The starting design is a 94-residue minibinder with three helices, and it lays the first of them across the VHS domain of LAS seventeen-binding protein 5 from Saccharomyces cerevisiae.

Target sequence: TIFRIVSSRDYTLEVELAPLIQLIKADHNDYNYTVNQEEAARALRKKIKYGNRLQQSRTLDLLDLFISQGVKFTVMYNDDKLLQRLRGMATNSENSGSGEKYEPRIIKKCAAYAISWLNYITQNNLENARAYSGLYQLGQTVKQRYS

Starting binder: SSEEREYTIRYIDNMVKFIELERRLTNLIYSAKASGKITKEEQRELFAIKQEISDVVNNMDIDVLSSAEVDQTFEDALDALSSLIRILEALLAQ

This is the structural model for those sequences.
Amino acid sequence: TIFRIVSSRDYTLEVELAPLIQLIKADHNDYNYTVNQEEAARALRKKIKYGNRLQQSRTLDLLDLFISQGVKFTVMYNDDKLLQRLRGMATNSENSGSGEKYEPRIIKKCAAYAISWLNYITQNNLENARAYSGLYQLGQTVKQRYS
Amino acid sequence: SSEEREYTIRYIDNMVKFIELERRLTNLIYSAKASGKITKEEQRELFAIKQEISDVVNNMDIDVLSSAEVDQTFEDALDALSSLIRILEALLAQ
Repeated sequence: TIFRIVSSRDYTLEVELAPLIQLIKADHNDYNYTVNQEEAARALRKKIKYGNRLQQSRTLDLLDLFISQGVKFTVMYNDDKLLQRLRGMATNSENSGSGEKYEPRIIKKCAAYAISWLNYITQNNLENARAYSGLYQLGQTVKQRYS
Repeated sequence: SSEEREYTIRYIDNMVKFIELERRLTNLIYSAKASGKITKEEQRELFAIKQEISDVVNNMDIDVLSSAEVDQTFEDALDALSSLIRILEALLAQ
């Protein structure tokens, strides 16, 4: 996932995801940790809503990187608008911010990520952890949609 | 249609497998860099991952892939896995 992101030549995506990069590098004693997560969630959902297919794909890859590394971004992972955008894309129930349908390949990729996050939560006994409650519900909804 | 639904379900399931395999490879790279070596246990895991990738590819419906446009998302996933494997193999050679 990191190699897909770092090999990208899309300078605009990297600049617009700067708050997420700062979270990776931040001193964990930073009192503004909640605000940074809110800004990161906003950046992610804007790219899901308005990005092109490549930007949407890289945004999903970045979110997966955080989750798969076990970082407990409780505020980011439980941002209602981010979760709604992910669900709407993965279940093919919402259009992008331009009003156009998401490309079928990105819908399936989003669905696969949502299910993989559910598997991660289950395999690591994180079902009751507050940080993962939104992702757990998202994964269940998406898995049921494709069952 | 029923065929389209079943194709989509299998597609997503295979993508989930690829995502999880990428995660395992990424963890191997981090572990190898942290320790400065690739242990025998890590080499066995790499071999297992390579076998599992082969199993996923062999179990995919080749006629669907061959009779339809090559799905760029699957090709991108396979390219990412291959790139991670090359990094690990280069570390083994050093």

Along helix 1, the binder's Ile12, Val16 and Ile19 cover a patch around the target's Ala112, while its Arg23 pairs with the target's Asp64. Helix 3 adds contacts with the target's Phe3, Arg4 and Arg105. All structures and outcomes here come from computation, and none was measured in the lab.

## Trial 1: Q43V

Problem: The binder's Gln43, in helix 2, makes no consistent contact with the target. What does Q43V do?

Solution: The mutant ranks lower. Valine finds no partner either, but the binder shifts and its Glu22 loses a salt bridge to the target's Arg4. Valine's poor fit in helices may be responsible.

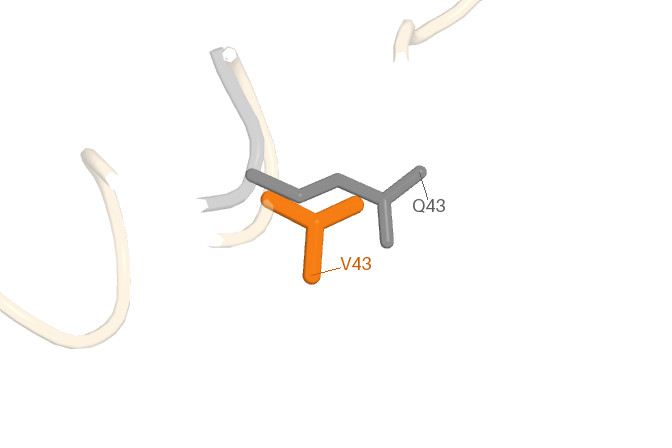
Q43V, with the old side chain gray and the new one orange; target residues, blue in close-ups, are too distant to appear here. Only one of the repeated predictions is pictured each time, with dashes for its possible hydrogen bonds; the discussion ignores those that don't recur across predictions.

## Trial 2: I12L, D71W and T73E

Problem: The binder's Ile12 nestles among the target's Lys108, Ala111, Ala112 and Tyr146. In binder helix 3, Asp71 rests on the target's Arg105, which Thr73 only grazes. How do I12L, D71W and T73E fare together?

Solution: They are predicted to impair binding severely. Leu12 keeps the same neighbours, Trp71 loses contact, and Glu73 forms salt bridges with the target's Arg105 and Lys108. Leucine's different shape or an exposed tryptophan could outweigh those bridges, but no single mutation can be blamed.

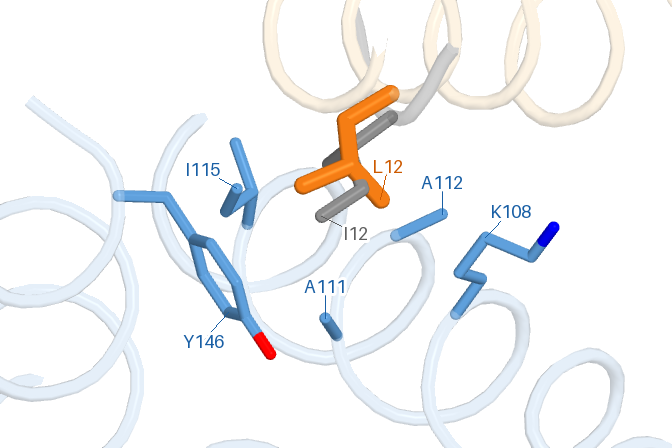
I12L among the target's Lys108, Ala111, Ala112, Ile115 and Tyr146.

## Trial 3: E22M

Problem: Glu22, in binder helix 1, forms a salt bridge with the target's Arg4. What happens when E22M removes the charge?

Solution: The mutation is predicted to be neutral. Met22 has no lasting contact, while the binder's Met15 settles against the target's Lys109 and Ala112. The bridge may be worth little, or the new packing may compensate.

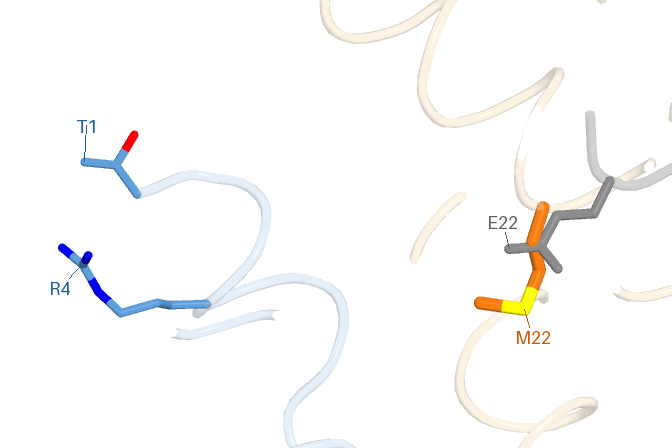
E22M beside the target's Thr1 and Arg4.

## Trial 4: R23E

Problem: Arg23, in binder helix 1, pairs with the target's Asp64 and leans on its Ser68. What follows from reversing the charge with R23E?

Solution: The design ranks far lower. It can no longer be placed reliably on the target, so its contacts are unknown. A plausible cause is that glutamate turns attraction to the target's Asp64 into repulsion.

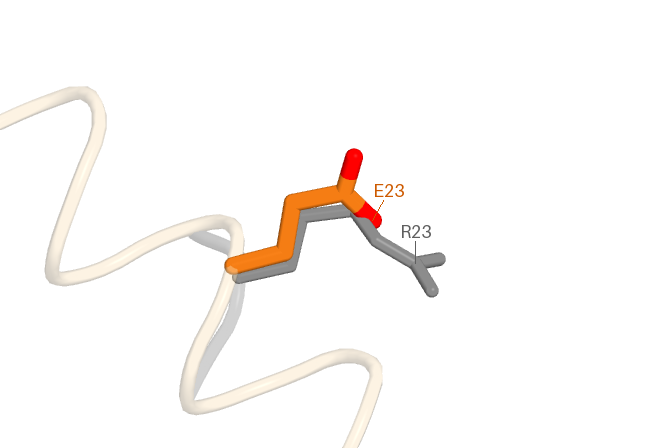
R23E, with the old binder overlaid on the new pose and no target residue near enough to draw.

## Trial 5: R5E

Problem: Early in binder helix 1, Arg5 hydrogen-bonds to the backbone of the target's Arg145 and Ser147, bringing two positive charges together. How does R5E compare?

Solution: It ranks about the same. Glu5 makes a salt bridge with the target's Arg145 but gives up the backbone bonds, apparently an even trade.

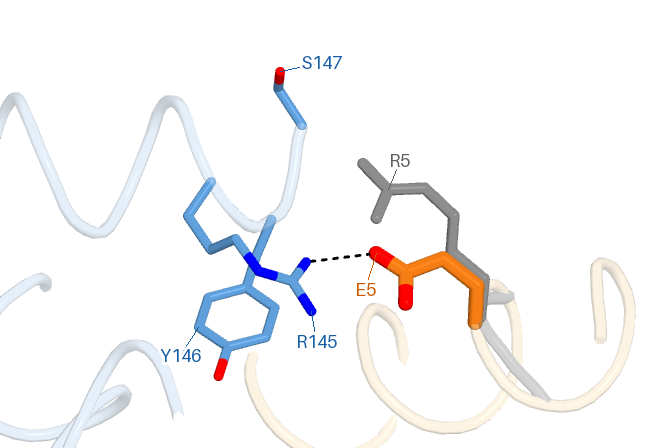
R5E with the target's Arg145, Tyr146 and Ser147.

## Trial 6: M15V, E22Y and T73W

Problem: The binder's Met15, in helix 1, brushes the target's Lys109 and Ala112. Its Glu22 pairs with the target's Arg4, and its Thr73 skims the target's Arg105. What do M15V, E22Y and T73W do together?

Solution: The combination is predicted to be deleterious. In a shifted pose, Val15 meets the target's Ala112, Tyr22 just reaches its Glu14, and Trp73 lies on its Lys109. The binder's Ile12 loses the target's Ala111, suggesting a poorer seat for helix 1, though the mutations' effects cannot be separated.

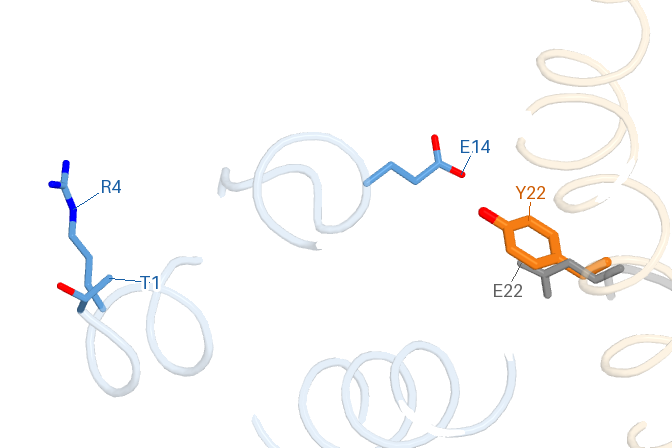
E22Y with the target's Thr1, Arg4 and Glu14.

## Trial 7: V16L

Problem: Val16, in binder helix 1, sits against the target's Ala112, Ile115 and Ser116. What does the extra carbon of V16L do?

Solution: The mutant is predicted to bind more weakly. Leu16 touches the same residues, but the binder moves and its Glu20 loses a hydrogen bond to the target's Asn119. Leucine is probably too bulky for this spot.

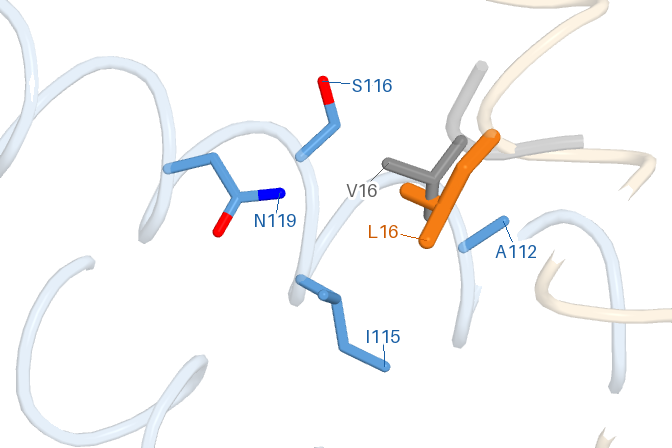
V16L against the target's Ala112, Ile115, Ser116 and Asn119.

## Trial 8: I29M

Problem: Late in binder helix 1, Ile29 contacts the target's Phe3. Does the more flexible side chain of I29M matter?

Solution: Predicted binding hardly changes. Met29 lets go of the target, and the binder's Asp76 replaces its Glu22 as the partner of the target's Arg4. These contacts appear to be loose and interchangeable.

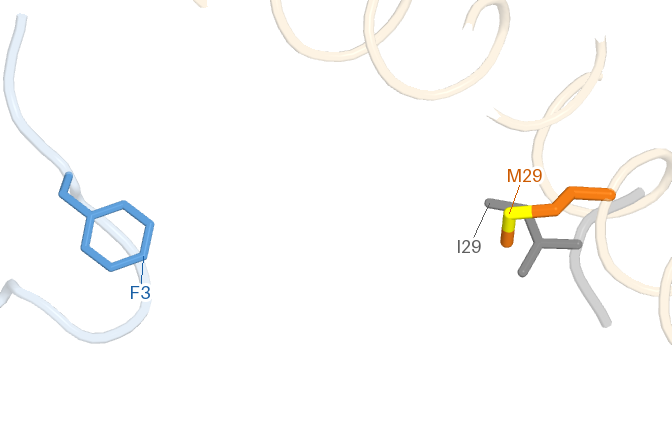
I29M near the target's Phe3.

## Trial 9: E22T

Problem: In the best design so far, the binder's Glu22 still pairs with the target's Arg4. What about the short, uncharged side chain of E22T?

Solution: The ranking is essentially unchanged. The pose adjusts, and Thr22 rests on the target's Thr1 and Ile2. As with methionine, the salt bridge seems dispensable.

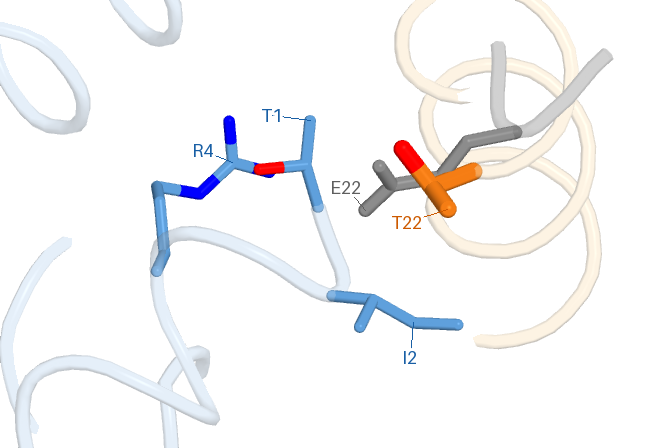
E22T alongside the target's Thr1, Ile2 and Arg4.

## Trial 10: R44E, N58D and M60L

Problem: The binder's Arg44 and Asn58, in helix 2, and Met60, in the following loop, all lack stable target contacts. What comes of R44E, N58D and M60L?

Solution: The design ranks slightly higher, and all three mutations carry forward. None of the new residues engages the target, although the binder's Met15 gains contact with the target's Lys109. Added negative charge may suit that basic stretch of the target, but individual contributions are unresolved.

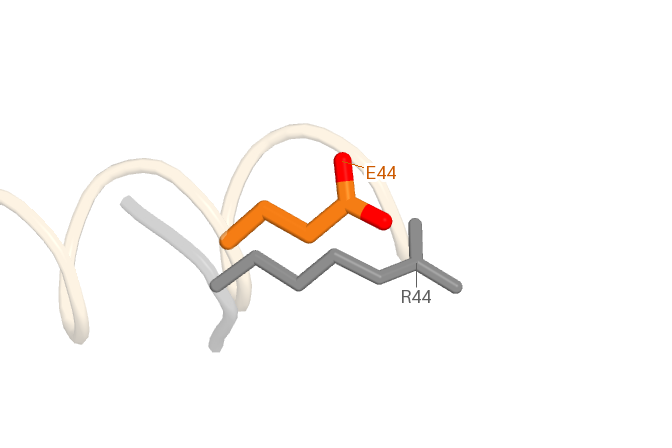
R44E, with no target residue close enough to show.

## Trial 11: N59D

Problem: Asn59, at the end of binder helix 2, has no regular target partner. What does another negative charge, from N59D, do?

Solution: It is predicted to be neutral and is not kept. Asp59 also stays unpaired, and although the binder gains contacts with the target's Ile2 and Phe3, neither those nor the extra charge seem to add much.

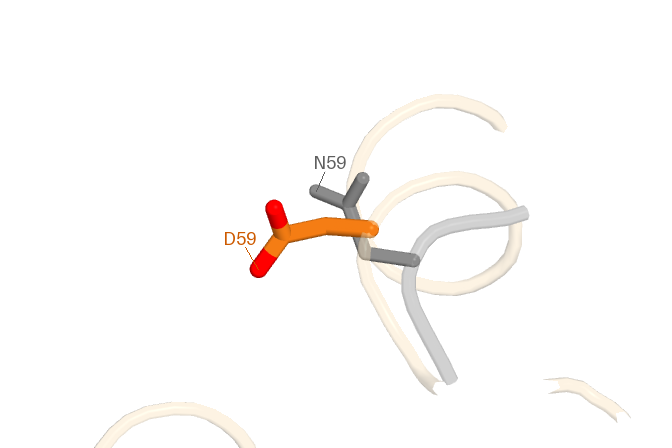
N59D, with no target residue within drawing range.

## Trial 12: R86G

Problem: Arg86, in binder helix 3, makes no persistent target contact. What happens when R86G removes its side chain?

Solution: The mutation is predicted to be beneficial and joins the best design so far. Gly86 has no target partner either, so contacts do not explain the gain. Losing a positive charge might help, even though glycine usually destabilizes helices.

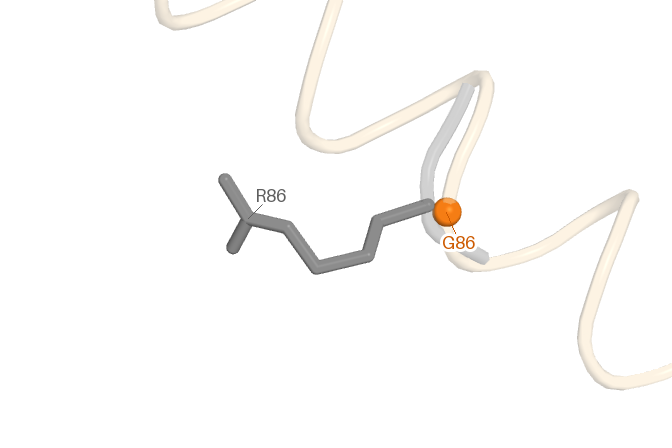
R86G, with no target residue near enough to appear.

## Trial 13: I19M

Problem: Ile19, in binder helix 1, lies on the target's Ala112 and Tyr113. How does the longer, unbranched side chain of I19M fare?

Solution: It ranks level with the best design so far, so isoleucine stays. Met19 keeps both contacts and adds the target's Lys109, while the binder's Arg23 leaves the target's Asp64 for its Tyr120 and Gln123. Gains and losses may cancel.

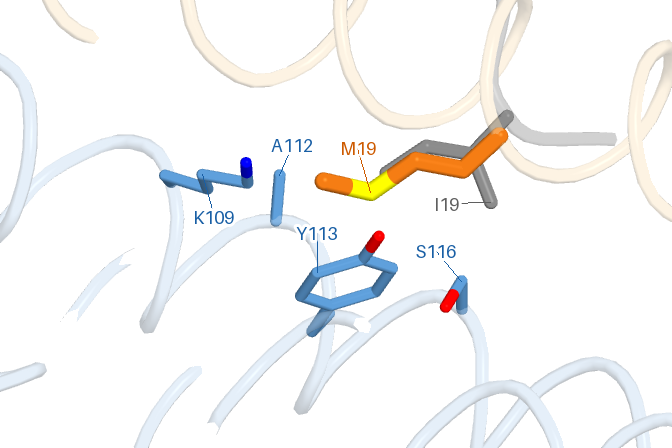
I19M among the target's Lys109, Ala112, Tyr113 and Ser116.

## Trial 14: M15Y

Problem: The binder's Met15 now touches the target's Lys108, Lys109 and Ala112. What does an aromatic ring, through M15Y, do here?

Solution: The mutant is predicted to bind far more tightly and is kept. Tyr15 lies against the target's Lys109 and Ala112, and the pose shifts. The binder's Asn27 now hydrogen-bonds to the target's Gln69, and the binder's Tyr30 to the backbone of the target's Glu14. The ring probably offers a broad surface for the lysine's hydrocarbon stem and helps reseat the helix.

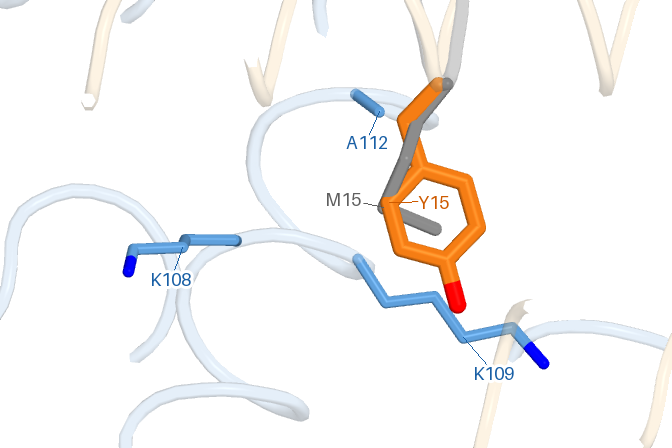
M15Y against the target's Lys108, Lys109 and Ala112.

## What this target wants

The best design overall carries M15Y, R44E, N58D, M60L and R86G, and ranks far higher than the start.

Final binder: SSEEREYTIRYIDNYVKFIELERRLTNLIYSAKASGKITKEEQEELFAIKQEISDVVDNLDIDVLSSAEVDQTFEDALDALSSLIGILEALLAQ

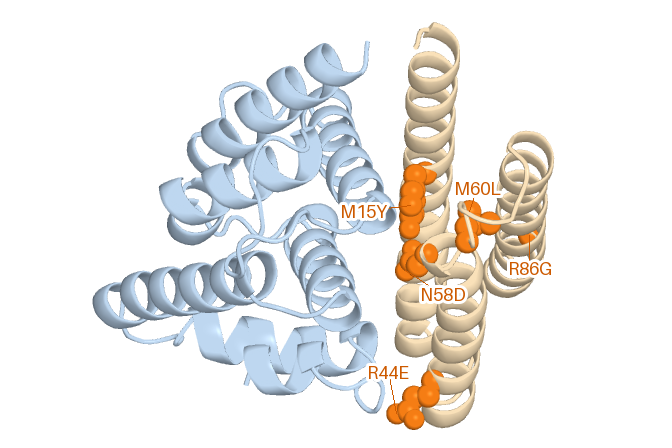
The final complex, with the target pale blue, the binder pale orange and side chains that differ from the start as orange spheres.

In this confidently predicted interface, binder helix 2 also takes part: Phe47 and Lys50 meet the target's Glu14, and Asp58 forms a salt bridge with the target's Lys109. Contacts with the target's Phe3 and Arg4 are gone.

The predictions favor a helix with a closely fitted nonpolar face over the target's Ala112. On the binder, that means Ile12, an aromatic Tyr15, a compact Val16, and isoleucine or methionine at position 19. Farther along, they favor a positive Arg23 near the target's Asp64, with the binder's Glu20, Asn27 and Tyr30 supplying hydrogen bonds. Binder positions 5, 22 and 29 tolerate the single mutations tried, and less positive charge away from the interface may help.

The predictions argue against an acid at binder position 23, leucine at 16 and valine at 43, and against the two combinations I12L/D71W/T73E and M15V/E22Y/T73W.